# Substitutions in an antibody Fv against a DUF2288 protein

The target is a DUF2288 domain-containing protein from Gammaproteobacteria, possibly just one domain of it.

Target sequence: MTIDNDDTLSIHDKINRETARIPWAELATHFAAGHLITVSSELDLIDVAQALAKDNTAHFQAWIGSGQVMSTSDSQAIEWQADNKELWAVVIKPWILVQPVK

Starting Fv: VH: QVHLEESGGGLVKPGGSLRLSCVASGFTFNYYIMSWIRQAPGKGLEWLSYIRSTGTPISNADSMKGRFTISRDNARSSLYLQVHSLRVEDTAVYYCARGKVDISTLANFLDHWGQGTLVTVSS VL: QSALTQPPSASGTPGQRVTISCSGSSSKMGNYYIHWYQQLPGTAPKLLIYSNSSRPSGVPDRFSGSRSGTSASLAISGLRSEDEADYYCAATKGLQPIIVFGTGTKVTVL

Computed backbone of the complex, before any changes:
Amino acid sequence: MTIDNDDTLSIHDKINRETARIPWAELATHFAAGHLITVSSELDLIDVAQALAKDNTAHFQAWIGSGQVMSTSDSQAIEWQADNKELWAVVIKPWILVQPVK
Amino acid sequence: QVHLEESGGGLVKPGGSLRLSCVASGFTFNYYIMSWIRQAPGKGLEWLSYIRSTGTPISNADSMKGRFTISRDNARSSLYLQVHSLRVEDTAVYYCARGKVDISTLANFLDHWGQGTLVTVSS
Amino acid sequence: QSALTQPPSASGTPGQRVTISCSGSSSKMGNYYIHWYQQLPGTAPKLLIYSNSSRPSGVPDRFSGSRSGTSASLAISGLRSEDEADYYCAATKGLQPIIVFGTGTKVTVL
């Protein structure tokens, strides 16, 4: 992940600034490349992105273990494609973390 | 430091049942997906099943469908495989293994294995 | 689910470099990561290489992994008698815990 040079912002705040609402049509190619990660609605997307950016293996291992963080599945992709679903998206290169907009 | 120890194997007749156990120590068991893998004598490795820390979702290889049940007891740091309707071709060493995530690639792999427990189905 | 293809055997003399291939269809390997496991005679498998080329702590640097397209390779440089073992590749797709093993390669040190 590339972090801005503004030293007054926390990593959390920098990630929050880079979070966007994106329709599925703009994410589909990244899904096809295997770079899309779904984050459960029970988690704060920014917290997960921050953990990934900081290489916080322990938290990430636990979230993967429970299934709260997963590779975006083919069934999710089919569902979201049908409605061109809007998703919250955060880029932590090469990954895009997504969470459905309610 | 990480240790996995299987037990519960043995000699069983076709149609019989066994309960295999795997006791874990040296790590936070609740953080990890756990898997069972088997190896028939002189053959390669076959992944059987995994289980998430919540106990769901559970996924099984087609060869296990309807005959094997994976479960875990997080309070006892233990993984189980209940095997039913055993056939001669189920003769194998059964391994438990810990699934670890490489955070840089987000790939899962089996970073620690037990020593295995032998199941012999004799007919 | 068909296994990944490996040569059944490979051999070399001490000090030589031995390579083991691991291949599958593009649908099985396109977005997959390859891991390698060493199984010494009479023992459980042990992680040797993960995520195509990463070496866990304690694995000598004479073991190296690489990936090109639908093919992966394990190289053992400076072959030693203790490297005589079975070697398995395995593929996983992202965070999915389902594992596809290779057919295995017996390495013999002559």

The site centres on a mostly helical stretch of the target from T57 to S66, together with L52, neighbouring loops, and the strand residues I37, V69 to S71, and W95. Numbering is sequential along each chain and follows no antibody scheme. All structures and binding outcomes here are predictions, with no measurements behind them. Each design modifies the current lead, initially the starting Fv.

Design 1. Heavy-chain K to P at position 100 is predicted to impair binding severely. The lysine only grazes target T57 and Q61, yet with proline the complex cannot be placed reliably. Both flanking residues hydrogen-bond to target Q61 through their backbones, so proline may distort a loop shape they depend on.

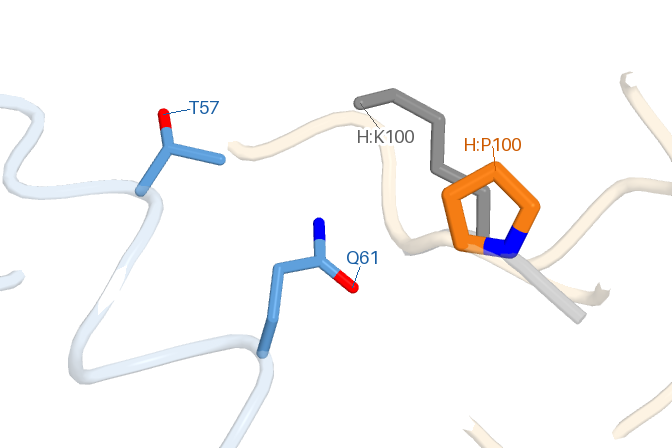
Heavy-chain K to P at position 100, with the old side chain gray, the new one orange, and target T57 and Q61 blue. The close-ups each come from a single predicted structure, whose polar contacts are dashed; the text goes by what most predictions agree on, which may be fewer bonds.

Design 2. The heavy chain takes Y to F at position 32 and I to R at position 103, and computed binding falls sharply. The tyrosine lies against target Q61 and the isoleucine against L52, D55 and F60; no dependable arrangement emerges for their replacements. A charge beside that leucine and phenylalanine could be costly, but the substitutions are not tested separately.

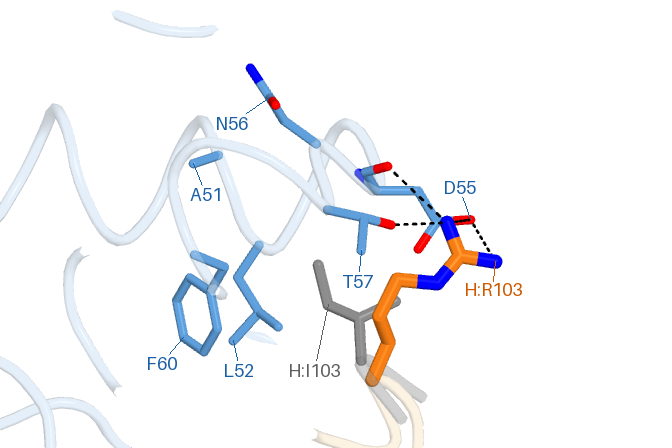
Heavy-chain I to R at position 103, near target L52, D55 and F60.

Design 3. Pairing heavy-chain Y to F at position 32 with S to A at position 53 makes the Fv much less likely to bind, by the model. The serine hydrogen-bonds to the backbone of target G65, while the tyrosine meets Q61. Each substitution removes a hydroxyl, and with the new geometry uncertain, either loss could matter.

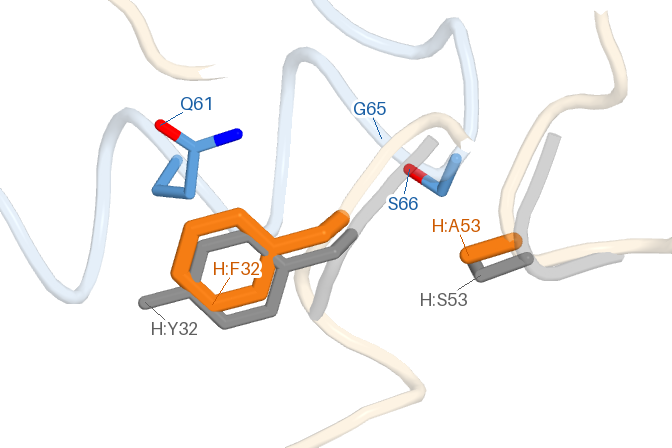
Heavy-chain S to A at position 53 and Y to F at position 32, with target Q61, G65 and S66.

Design 4. Heavy-chain Y to W at position 32 with light-chain N to W at position 31 is predicted to be very damaging. In the current lead, the tyrosine contacts target Q61 and the asparagine brushes A32, A33 and G34. An indole may be too bulky at either place, though there is no trustworthy complex to confirm it.

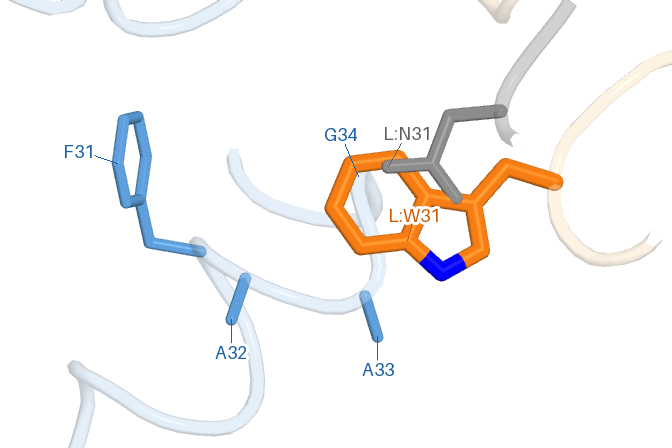
Light-chain N to W at position 31, beside target F31, A32, A33 and G34.

Design 5. With heavy-chain S to D at position 104, computed binding goes down. The serine has only a glancing contact with target W95, and the aspartate variant finds no clear docking position. Repulsion from nearby target D55 is one possible cause.

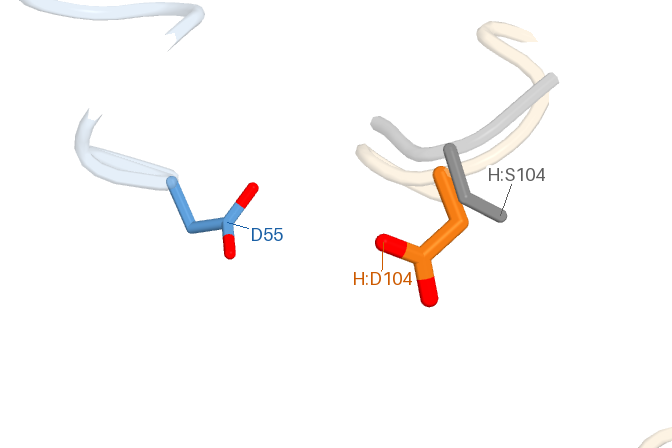
Heavy-chain S to D at position 104, with target D55.

Design 6. Heavy-chain T to F at position 54 and N to D at position 108 are together predicted to impair binding greatly. The threonine rests on target S66, and the asparagine just reaches I64. The variant's placement is too uncertain to distinguish the effect of added bulk from that of added charge.

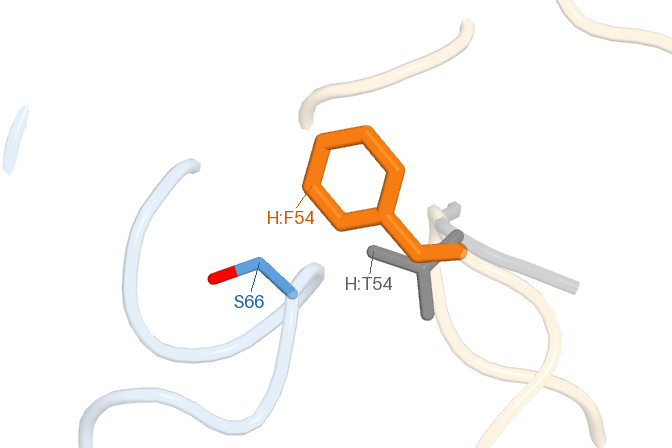
Heavy-chain T to F at position 54, next to target S66.

Design 7. Heavy-chain L to M at position 106 is predicted to improve binding, and this becomes the current lead. Methionine keeps the leucine's contacts with target I37, F60 and W95 and adds L52, which heavy-chain I103 gives up. Its longer, flexible side chain plausibly fits this hydrophobic patch well. Elsewhere, heavy-chain S53 gains a hydrogen bond to the backbone of target S66.

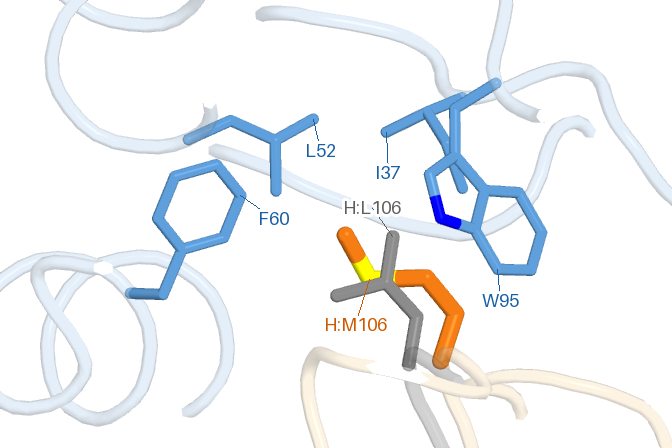
Heavy-chain L to M at position 106, among target I37, L52, F60 and W95.

Design 8. After heavy-chain V to Y at position 101, computed binding drops steeply. The valine sits against target Q61 and I64, with its backbone hydrogen-bonded to Q61. Tyrosine yields no convincing complex, perhaps because its ring cannot fit where the loop runs so close to the helix.

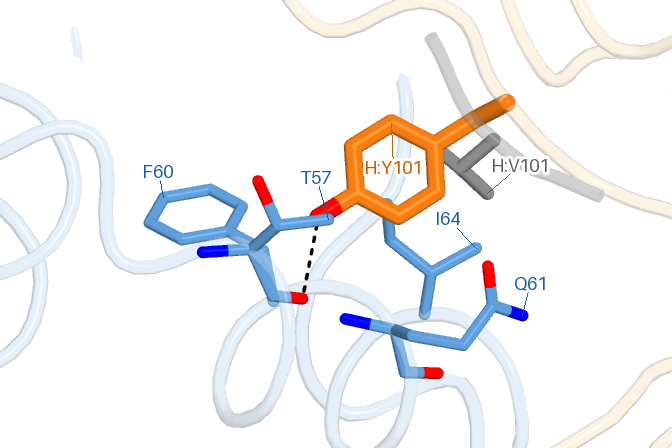
Heavy-chain V to Y at position 101, with target T57, F60, Q61 and I64.

Design 9. Heavy-chain Y to S at position 32 plus I to Y at position 103 is predicted to be damaging. Serine retains little contact with target Q61. The new tyrosine keeps target F60, trades D55 for T57 and I64, and hydrogen-bonds to the Q61 backbone. Heavy-chain Y31 and S53 gain some packing, but G99 and V101 lose their backbone hydrogen bonds to target Q61, and V101 its packing there. Those losses may outweigh the gains.

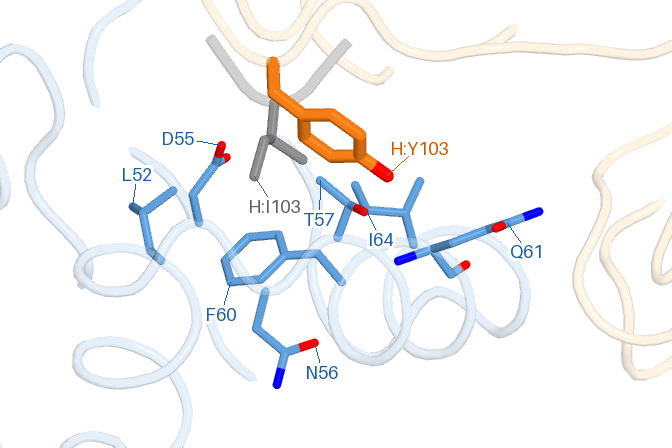
Heavy-chain I to Y at position 103, near target D55, T57, F60, Q61 and I64.

Design 10. Heavy-chain Y to F at position 32 comes with G to Y at position 99, and computed binding goes up. Both enter the current lead. Phenylalanine still lies against target Q61, and position 99 keeps its backbone hydrogen bond to that residue, while light-chain N31 loses one to the backbone of target A32. These contacts do not explain the gain, and neither substitution can take sole credit.

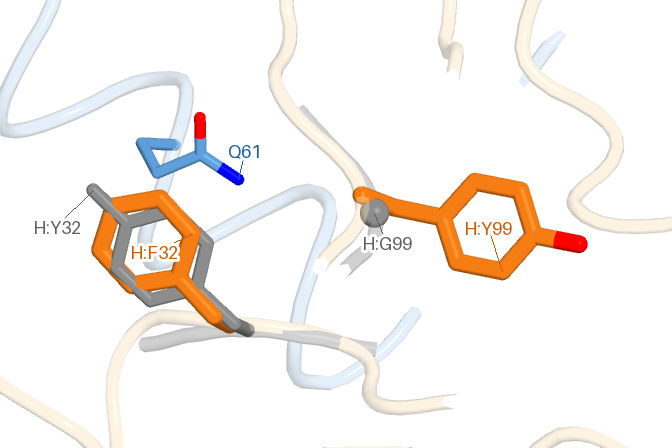
Heavy-chain Y to F at position 32 and G to Y at position 99, with target Q61.

Design 11. Heavy-chain Y to D at position 31 leaves the Fv far less likely to bind, by the model. Aspartate still contacts target A62, but heavy-chain Y99 loses its backbone hydrogen bond to target Q61. A carboxylate is probably a poorer partner for alanine's methyl group than a ring, and it may also unsettle the adjacent loop.

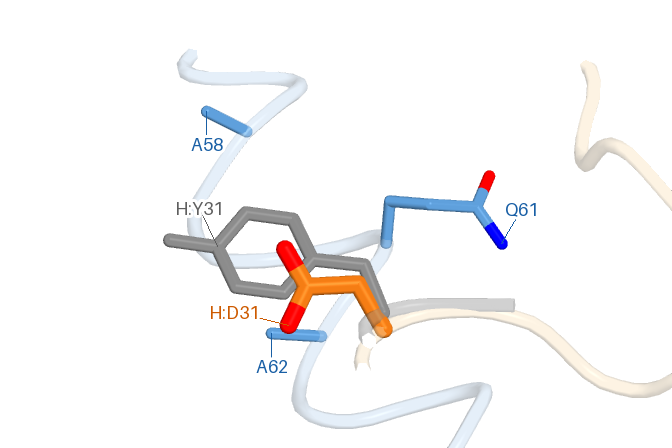
Heavy-chain Y to D at position 31, beside target A58, Q61 and A62.

Design 12. Light-chain L to V at position 95 is predicted to impair binding. Valine preserves the contacts with target I64 and M70 and the backbone hydrogen bond to S71, and even adds packing against S71. The contacts offer no clear cause, although the shorter side chain may fill the space less snugly.

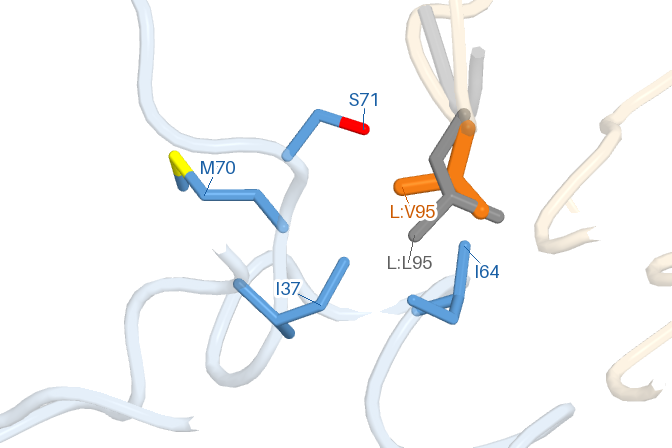
Light-chain L to V at position 95, among target I37, I64, M70 and S71.

Design 13. Combining heavy-chain I to N at position 33 with M to G at position 106 is predicted to be highly damaging. The isoleucine covers target G65, and the methionine meets I37, L52, F60 and W95. Without them, no reliable binding mode appears. Lost hydrophobic contact is the likely reason, though its cost at each position is unknown.

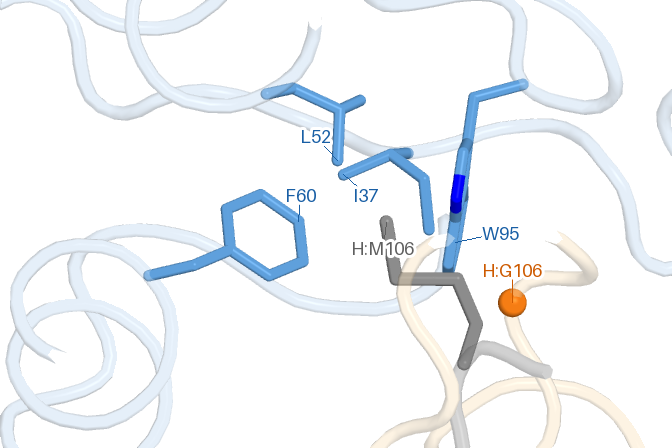
Heavy-chain M to G at position 106, with target I37, L52, F60 and W95.

Design 14. Heavy-chain R to Q at position 52 sends computed binding far down. Arginine lies along target G67 and hydrogen-bonds to the I64 backbone, whereas glutamine merely skims G65, S66 and G67. A backbone hydrogen bond to target Q61 also shifts from heavy-chain Y99 to Y31. Glutamine may be too small to cover the end of this helix.

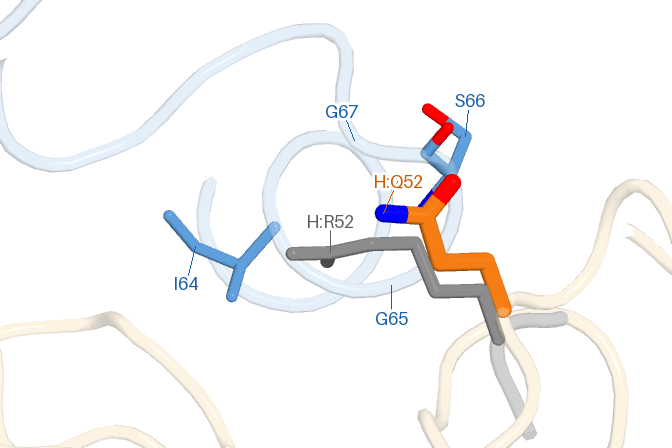
Heavy-chain R to Q at position 52, near target I64, G65, S66 and G67.

Design 15. Heavy-chain M to L at position 106, a reversion, is predicted to be tolerated, with binding about unchanged. The current lead keeps methionine. Leucine now reaches target L52 as well as I37, F60 and W95, suggesting that covering the patch matters more than which of these side chains does it. Heavy-chain I103 gains contact with target N56, and light-chain K93 loses a salt bridge to target D74.

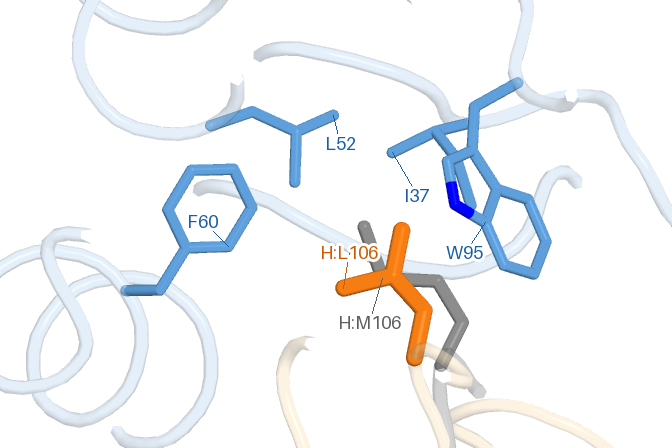
Heavy-chain M to L at position 106, among target I37, L52, F60 and W95.

Design 16. Heavy-chain R to Y at position 52 with I to L at position 103 is predicted to be advantageous, and both are carried forward. Tyrosine lacks the arginine's hydrogen bond to target I64 but lies against S66 and G67, so that bond appears dispensable here. Leucine keeps target D55 and F60 and exchanges L52 for T57. Either substitution, or both, could supply the benefit.

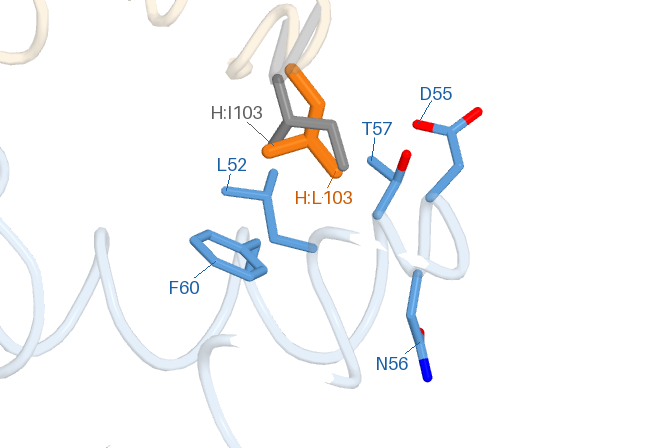
Heavy-chain I to L at position 103, near target L52, D55, T57 and F60.

Design 17. Heavy-chain M to L at position 34 and light-chain S to N at position 53 leave computed binding essentially level, and neither is kept. Neither position makes lasting contact with the target before or after, which fits the neutral result.

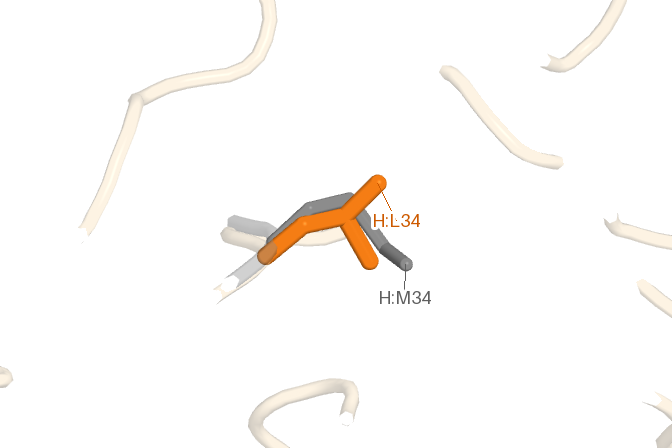
Heavy-chain M to L at position 34, with no target residue close enough to draw.

The best overall is design 16, which the model finds far more likely to bind than the starting Fv, with a confidently predicted interface. Its new residues are all in the heavy chain: F32, Y52, Y99, L103 and M106.

Final Fv: VH: QVHLEESGGGLVKPGGSLRLSCVASGFTFNYFIMSWIRQAPGKGLEWLSYIYSTGTPISNADSMKGRFTISRDNARSSLYLQVHSLRVEDTAVYYCARYKVDLSTMANFLDHWGQGTLVTVSS VL: QSALTQPPSASGTPGQRVTISCSGSSSKMGNYYIHWYQQLPGTAPKLLIYSNSSRPSGVPDRFSGSRSGTSASLAISGLRSEDEADYYCAATKGLQPIIVFGTGTKVTVL

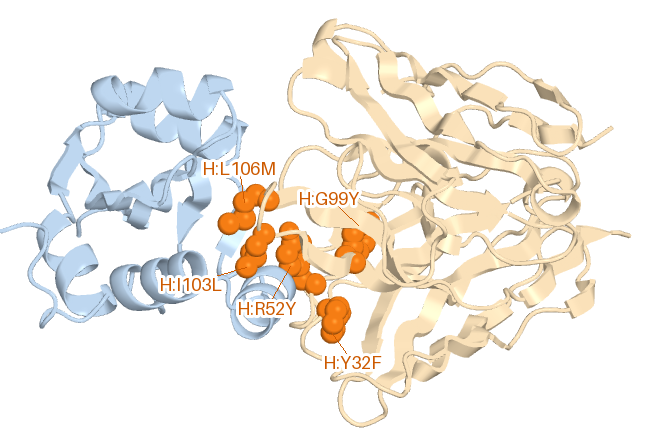
The whole final complex, with the target pale blue, the binder pale orange, and side chains that differ from the start as orange spheres.

For this target, the predictions favor medium-sized nonpolar side chains over the hydrophobic face. That means methionine or leucine at heavy-chain 106 against target I37, L52, F60 and W95, and leucine or isoleucine at heavy-chain 103 beside target F60. At light-chain 95, leucine is preferred to valine against target I64 and M70.

Along the helix, they favor aromatic rings at heavy-chain 31 and 32 against target A62 and Q61, and a compact heavy-chain V101 whose backbone hydrogen-bonds to target Q61. At the helix end, heavy-chain I33, T54 and a large residue at 52, tyrosine or arginine, cover target I64 to G67, while heavy-chain S53 hydrogen-bonds to the target backbone.

In the heavy chain, single substitutions argue against proline at 100, tyrosine at 101, glutamine at 52, and aspartate at 31 or 104. Arginine or tyrosine at 103 and glycine at 106 also look unfavorable, though that evidence comes only from paired substitutions.